A binder for this site on blue-light-activated histidine kinase 1 from Pseudomonadota has to satisfy several kinds of chemistry at once. The surface mixes aliphatic and aromatic side chains with charged groups and exposed backbone, so covering its nonpolar parts risks stripping water from polar atoms that then need new partners.

The target sequence, which may represent one domain of the protein, is: MVTSLTDDQLRSLLETEEQDMSVVFSDPNVPDNPMIFVSDEFERQTGYTSAEAVGRNCRFLQGPETNPFAIEAIRQGLKAQTRFTIDVLNYRKDGMPFMNRLRIRPIIDGDGRLIFFAGAQNPV

The starting binder is a nanobody (VHH) with the sequence: DVQLQASGGGSVQAGGSLRLSCVASQNVSDFYLVGWYRQVPGSQRERVALILGGLILYAGSVEGRFTISRDNAKNSIYLQMNNLKPEDSAVYYCRAYNSYSYWGQGTQVTVSS

Predicted structure:
């Protein structure tokens, strides 16, 4: 099994509609499911650079007005390893809130093992 | 309290090679993420290569030319850079992360055409 990947190999895992979106990959096999990759559009939409975001769980984008039911729904969707969509209030680096329509799906290898989550983000 | 000391930069002609080293003041195995970033003046730091868990991730622009490795016995992280191009010129920073991000001081790489 190859233990290294490039950005192009990660992008090849994206669906057609995800290619132009703010996208992240996270690795659930590392403690706390940190982001391992964020797209340029993620940086534009959130105001955080890749260096600031990679290594952290994406919950850091949440804030005081984020609906706790949305947070719990995300947690349950990740635990269930299913495709889901939810609107969650996030905050830019400058503190401006935005409603994020978050689409998360598991990336599963041929042996049925979860290797990544892909998250696509669309401000609504 | 964690300190990272980067070294190995320098000037080379295009097509040349350099090996960067980053020595940590504590065990590099204590970090979930170690790696190398680079920065050109006026730009944000960009990811070059990371080791995270059992995964190595390379920027597409360096794939096949750069190799990241770690030596836990020496508390060191390395970046072997082959077939260097002028666009690889930058200050290279090593990073170690567990719940807080630690950065080396940077080492300049300059590639002349």
């Amino acid at each position: 099994m190859v233990t290294s990947l490039t950005d192009d190999q990660l992008r090849s895992l994206l669906e057609t509609e995800e290619q132009d979106m703010s996208v992240v990959f996270s690795d659930p096999n590392v403690p706390d499911n940190p982001m391992i990759f964020v797209s340029d559009e993620f940086e534009r939409q959130t105001g955080y650079t890749s260096a600031e975001a990679v290594g952290r769980n994406c919950r850091f984008l949440q804030g005081p007005e984020t609906n706790p039911f949305a947070i719990e729904a995300i947690r349950q969707g990740l635990k269930a390893q299913t495709r889901f969509t939810i609107d969650v209030l996030n905050y830019r680096k400058d503190g401006m809130p935005f409603m994020n329509r978050l689409r998360i799906r598991p990336i599963i290898d041929g042996d049925g093992r979860l290797i990544f989550f892909a998250g696509a983000q669309n401000p609504v | 309290d964690v300190q990272l000391q980067a070294s190995g930069g320098g000037s080379v002609q295009a097509g040349g090679s350099l090996r960067l080293s980053c020595v940590a003041s504590q065990n590099v195995s204590d970090f979930y993420l170690v790696g190398w970033y680079r920065q050109v003046p006026g730009s944000q730091r960009e990811r070059v290569a990371l080791i995270l868990g059992g995964l190595i991730l390379y920027a597409g622009s360096v794939e096949g030319r750069f190799t990241i490795s770690r030596d836990n016995a020496k508390n060191s992280i390395y970046l072997q850079m082959n077939n260097l191009k002028p666009e690889d010129s930058a200050v290279y920073y090593c990073r170690a992360y567990n719940s807080y991000s630690y950065w080396g001081q940077g080492t300049q790489v300059t590639v002349s055409s």

Numbering is sequential along each chain and follows no antibody scheme. All structures and effects on binding described here are computed predictions, with no laboratory measurement behind them. Each variant is compared with its parent, the best design up to that point.

The first variant combines Gly54 to Glu in the binder's CDR2 with Arg95 to Trp in CDR3. Gly54 grazes target Thr3, while Arg95 hydrogen-bonds to the backbone of target Val54. The pair is predicted to weaken binding, and the complex cannot be modelled reliably. Loss of the arginine's hydrogen bond may contribute, but the two replacements cannot be separated.

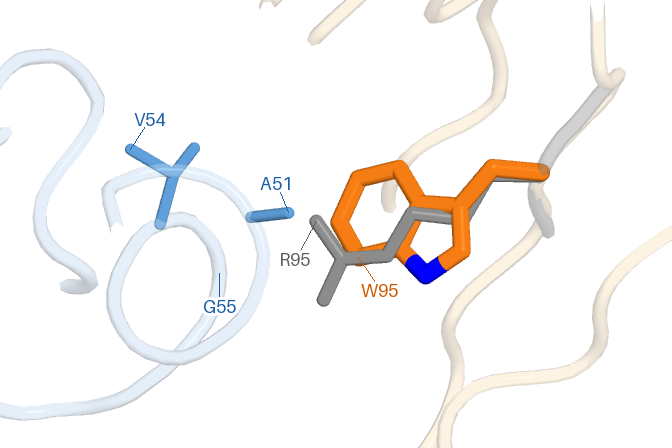
Arg95 to Trp, laid onto the parent's pose near target Ala51, Val54 and Gly55, with the old side chain gray, the new one orange and target residues blue. Throughout, dashed lines are the polar contacts of just the one model drawn; the description keeps to bonds found in a majority of the models.

Leu33 to Gln in CDR1 and Leu52 to His in CDR2 replace side chains that rest against target Val54 and Ile36, respectively. The predicted effect is negative. No dependable binding geometry emerges, perhaps because one or both polar groups are poor partners for these aliphatic residues.

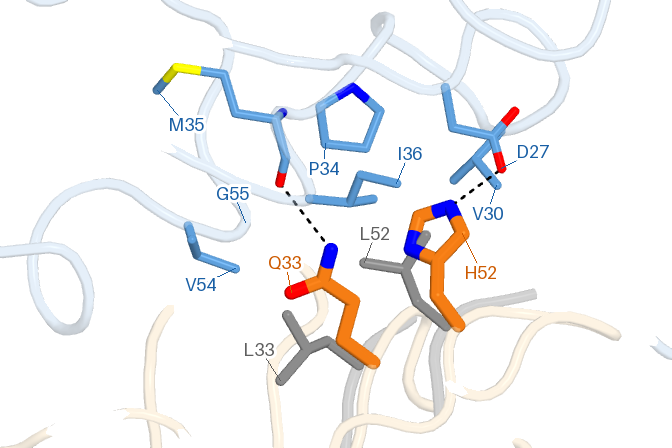
Leu33 to Gln and Leu52 to His, with target residues including Ile36 and Val54.

Gly54 to Glu is next paired with Leu55 to Ser. In the parent, the glycine lies at the edge of target Thr3, and the leucine meets target Leu5 and Phe116. This variant is predicted to bind worse, and its placement is uncertain. Serine would cover much less nonpolar surface, although the glutamate could also be responsible.

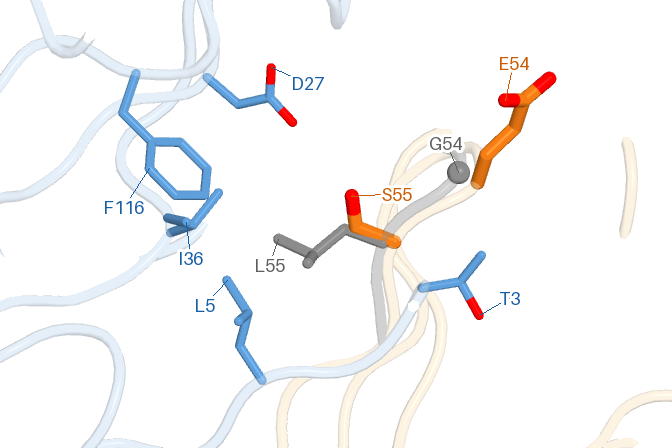
Gly54 to Glu and Leu55 to Ser, laid onto the parent's pose near target Thr3, Leu5 and Phe116.

Leu57 to Ala shortens a CDR2 side chain that sits among target Leu5, Leu10 and Ile36. The replacement is predicted to be harmful. No trustworthy complex is available to inspect, but a methyl group is probably too small to fill this hydrophobic patch.

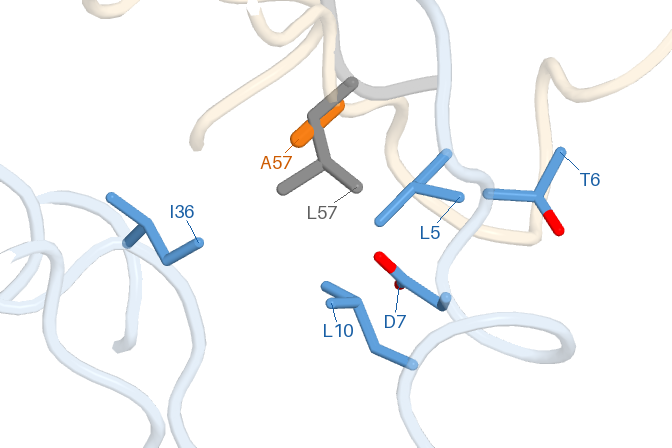
Leu57 to Ala beside target Leu5, Leu10 and Ile36.

Leu57 to Val alters the same contact and comes with Ala59 to Tyr, at a CDR2 position that only brushes target Asp7. The variant is inferior by the score, with its contacts unresolved. Valine may lack the reach of leucine, or the tyrosine may crowd the interface.

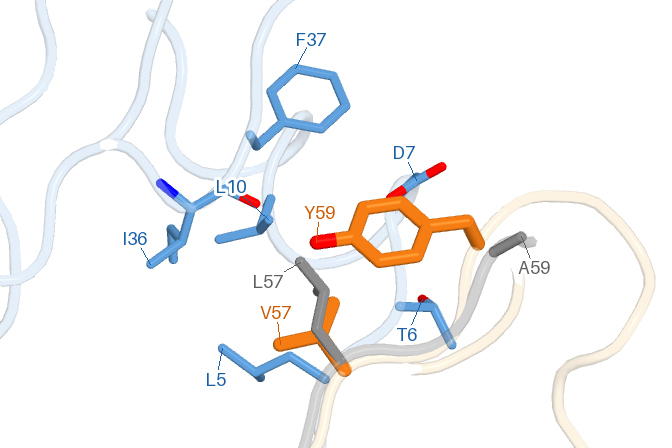
Leu57 to Val and Ala59 to Tyr, laid onto the parent's pose near target Asp7, Leu10 and Ile36.

Leu57 to Glu puts a carboxylate at the position facing target Leu5, Leu10 and Ile36. Binding is predicted to weaken, and the nanobody finds no well-defined position. Together with the alanine and valine variants, this suggests a need for both size and nonpolar character.

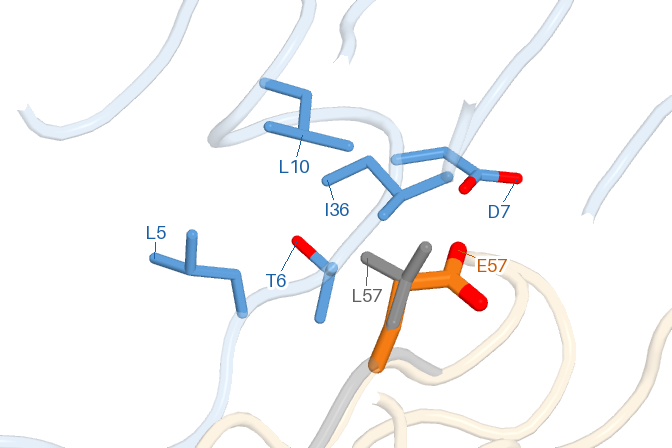
Leu57 to Glu, laid onto the parent's pose near target Leu5, Leu10 and Ile36.

Tyr58 to Asp changes a CDR2 residue whose backbone hydrogen-bonds to the backbone of target Leu5 and Asp7. Its predicted effect is negative, and the new contacts cannot be assigned. Aspartate favors extended structure less than tyrosine does, so it may unsettle this strand-like pairing; it may also repel target Asp7.

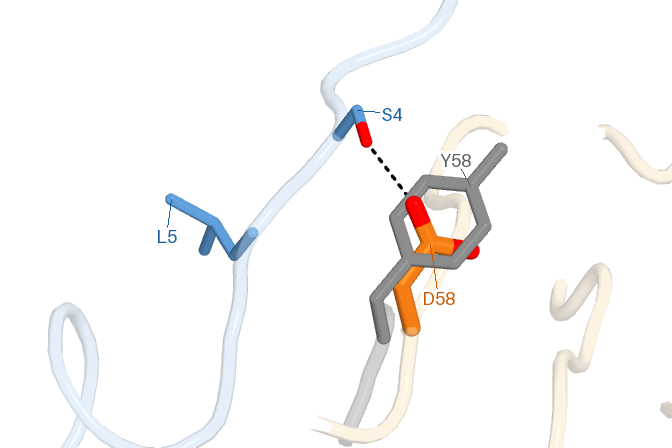
Tyr58 to Asp beside target Ser4 and Leu5.

In CDR1, Tyr32 to Asn replaces a ring that leans on target Pro31. The change is predicted to be harmless but brings no clear gain, so the parent is retained. Asn32 contacts target Val30 instead, which suggests that this target loop accepts more than one kind of neighbor.

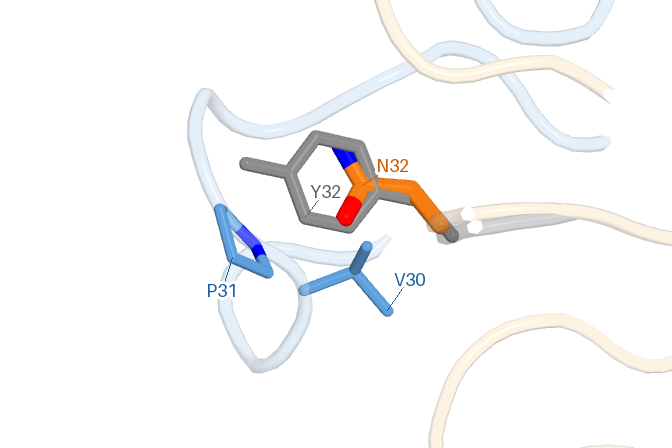
Tyr32 to Asn beside target Val30 and Pro31.

Arg95 to Glu reverses the charge of the binder residue that bonds to the backbone of target Val54. The variant is predicted to bind worse and has no reliable modelled orientation. A likely reason is that a carboxylate cannot donate a hydrogen bond to a backbone carbonyl.

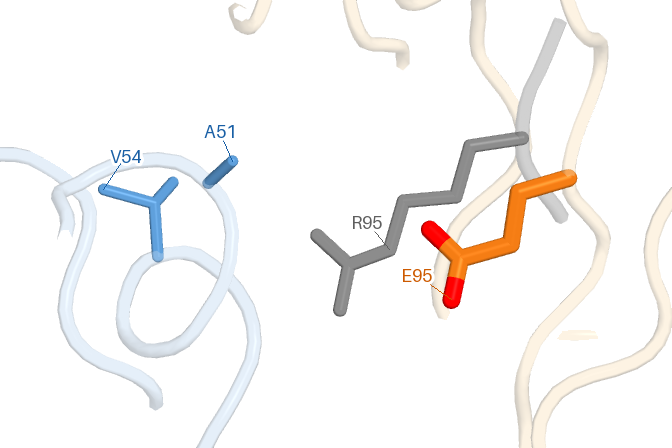
Arg95 to Glu beside target Ala51 and Val54.

Leu33 to Val and Arg95 to Tyr alter two of the binder's contacts with target Val54, one nonpolar and one a hydrogen bond. Together they are predicted to be harmful. The arrangement of the complex is uncertain, and either replacement could account for the result.

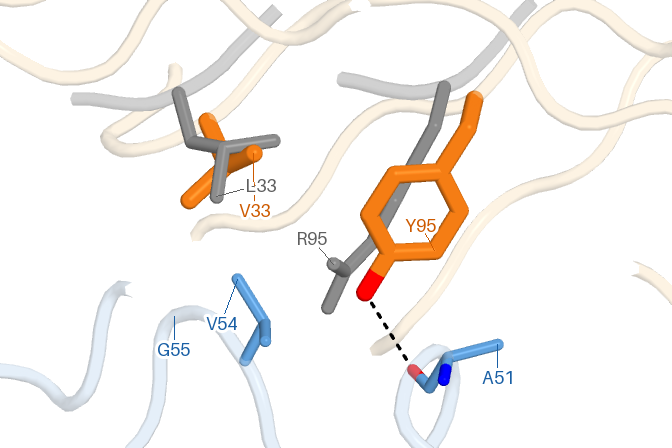
Leu33 to Val and Arg95 to Tyr near target Ala51, Val54 and Gly55.

Leu33 to Val alone changes the side chain lying against target Val54 while keeping the binder's Arg95. It is inferior by the score, again without a dependable structure. The valine is thus unfavorable in itself, possibly because its shorter, β-branched side chain cannot reach the same surface.

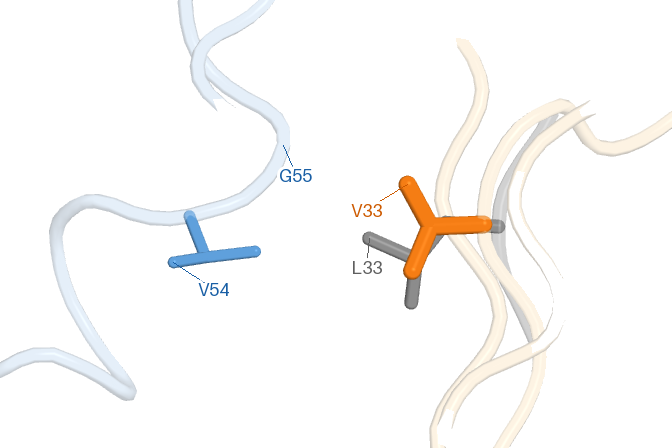
Leu33 to Val beside target Val54 and Gly55.

Leu52 to Thr places a smaller, hydroxyl-bearing residue where the binder touches target Ile36. It is predicted to strengthen binding greatly, and the variant becomes the parent. Thr52 keeps the Ile36 contact, and the binder's Gly54 now makes a backbone hydrogen bond with target Thr3. Reduced bulk may let CDR2 settle against the target, as the larger histidine tried earlier might not, although the contact at position 52 does not itself explain so large a gain.

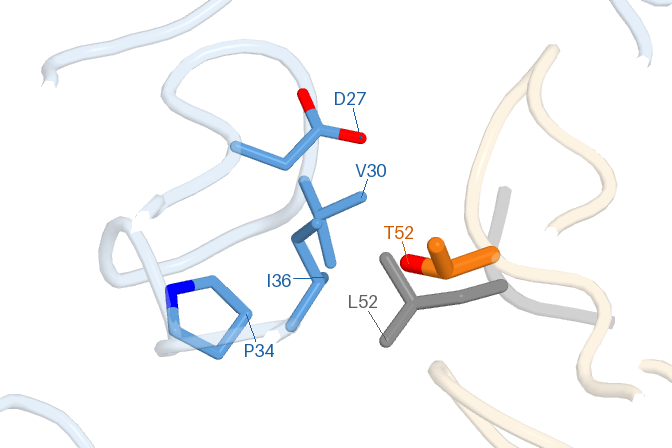
Leu52 to Thr near target Asp27, Val30, Pro34 and Ile36.

On this parent, Tyr32 to Val is combined with Gly54 to Asn. The tyrosine now lies against target Val30 and Pro31, and the glycine has its backbone bond to target Thr3. The predicted effect is positive, and both replacements are carried forward. Val32 meets target Pro34, while Asn54 keeps the Thr3 bond and reaches target Met1. The binder's Leu57 also recovers a contact with target Ile36. The loops may fit more closely, but neither replacement can be credited alone.

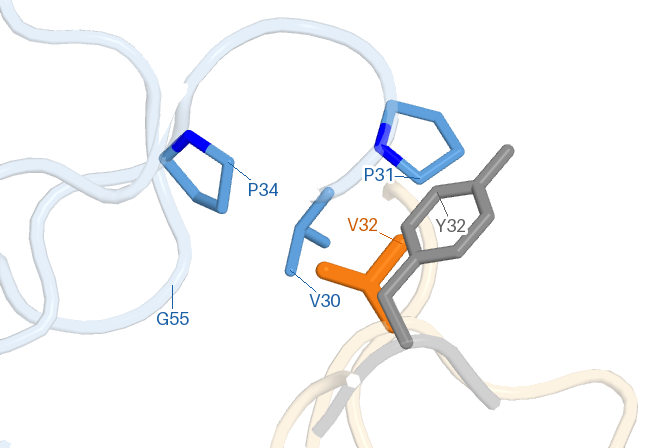
Tyr32 to Val near target Val30, Pro31 and Pro34.

Gly53 to Ser adds a small side chain at a CDR2 position in marginal contact with target Val30. This variant is predicted to bind better and takes over as parent. Ser53 only skims target Val2, Asn29, Val30 and Pro31, but its neighbor Asn54 now lies against target Asp27 and Asn29 and hydrogen-bonds to Asp27. The benefit may therefore be indirect, with serine restricting the loop so that Asn54 meets polar partners.

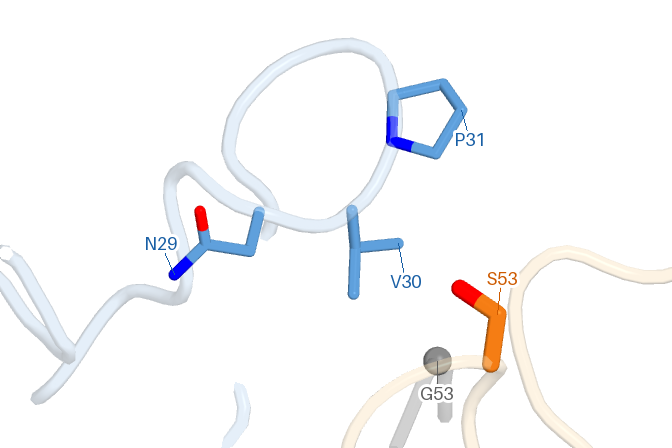
Gly53 to Ser near target Asn29, Val30 and Pro31.

Tyr58 to Glu revisits the binder residue paired through its backbone with target Leu5 and Asp7. The replacement is predicted to weaken binding and is not kept. Glu58 preserves the pairing, but the binder's framework residue Glu63 loses contact with target Thr6. Since both acidic replacements fare poorly, negative charge near target Asp7 or loss of the aromatic ring may be the cause.

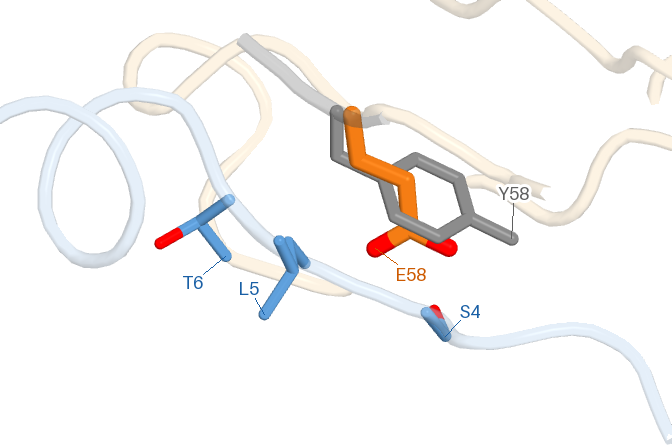
Tyr58 to Glu beside target Ser4, Leu5 and Thr6.

Leu33 to Asp introduces a charge where the parent's leucine now covers target Gly55. The variant is inferior by the score. Asp33 makes only glancing contact with target Val54 and Gly55. The binder's Leu50 gains a contact with target Val54, but its Asn54 loses target Asn29 and its Leu55 loses target Thr3 and Leu5. As the glutamine and valine variants also suggest, position 33 seems to need leucine's length and hydrophobicity.

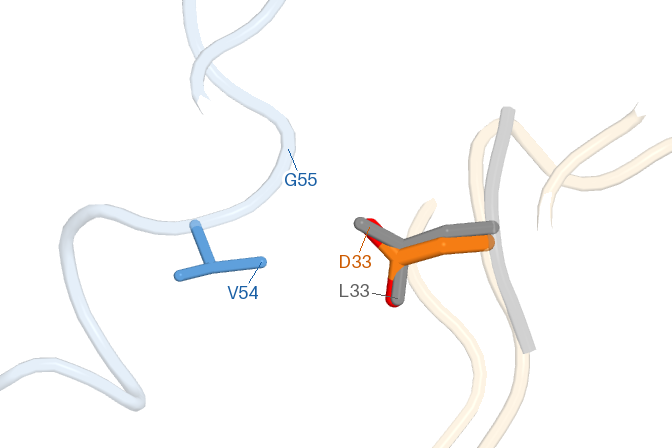
Leu33 to Asp beside target Val54 and Gly55.

The best design overall carries Tyr32 to Val, Leu52 to Thr, Gly53 to Ser and Gly54 to Asn. It is predicted to bind far better than the starting nanobody, and its interface is modelled with confidence.

Its sequence is: DVQLQASGGGSVQAGGSLRLSCVASQNVSDFVLVGWYRQVPGSQRERVALITSNLILYAGSVEGRFTISRDNAKNSIYLQMNNLKPEDSAVYYCRAYNSYSYWGQGTQVTVSS

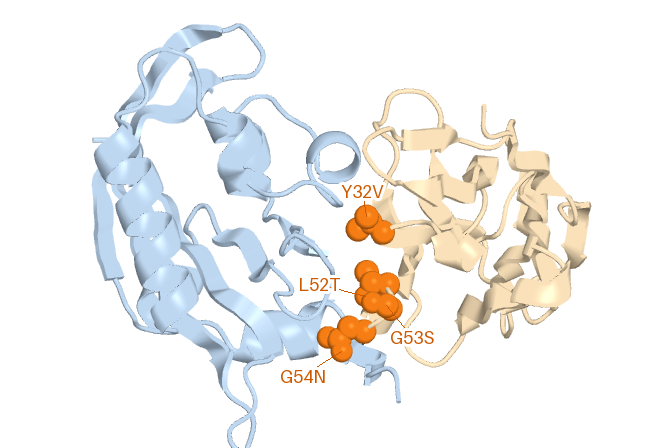
The final complex, with the target pale blue, the binder pale orange and the side chains that differ from the start as orange spheres.

The predictions favor a binder whose CDR2 runs along the target's N-terminal strand, with positions 54, 56 and 58 making backbone hydrogen bonds to the stretch from target Thr3 to Asp7. Beside this pairing, leucines at 55 and 57 cover target Leu5, Leu10, Ile36 and Phe116. A compact threonine is preferred at 52, and serine at 53 is favored next to an asparagine at 54 that can bond to target Asp27. Position 32 is more permissive and need not be aromatic.

Around target Ala51, Val54 and Gly55, the favored binder keeps leucine at 33 and arginine at 95, the latter donating hydrogen bonds to the target backbone. Its Tyr97 and its framework contacts, including the salt bridge from Arg47 to target Asp7, persist but are untested. The predictions argue against shortening the leucines at 33 and 57, and against acidic side chains at 33, 57, 58 and 95.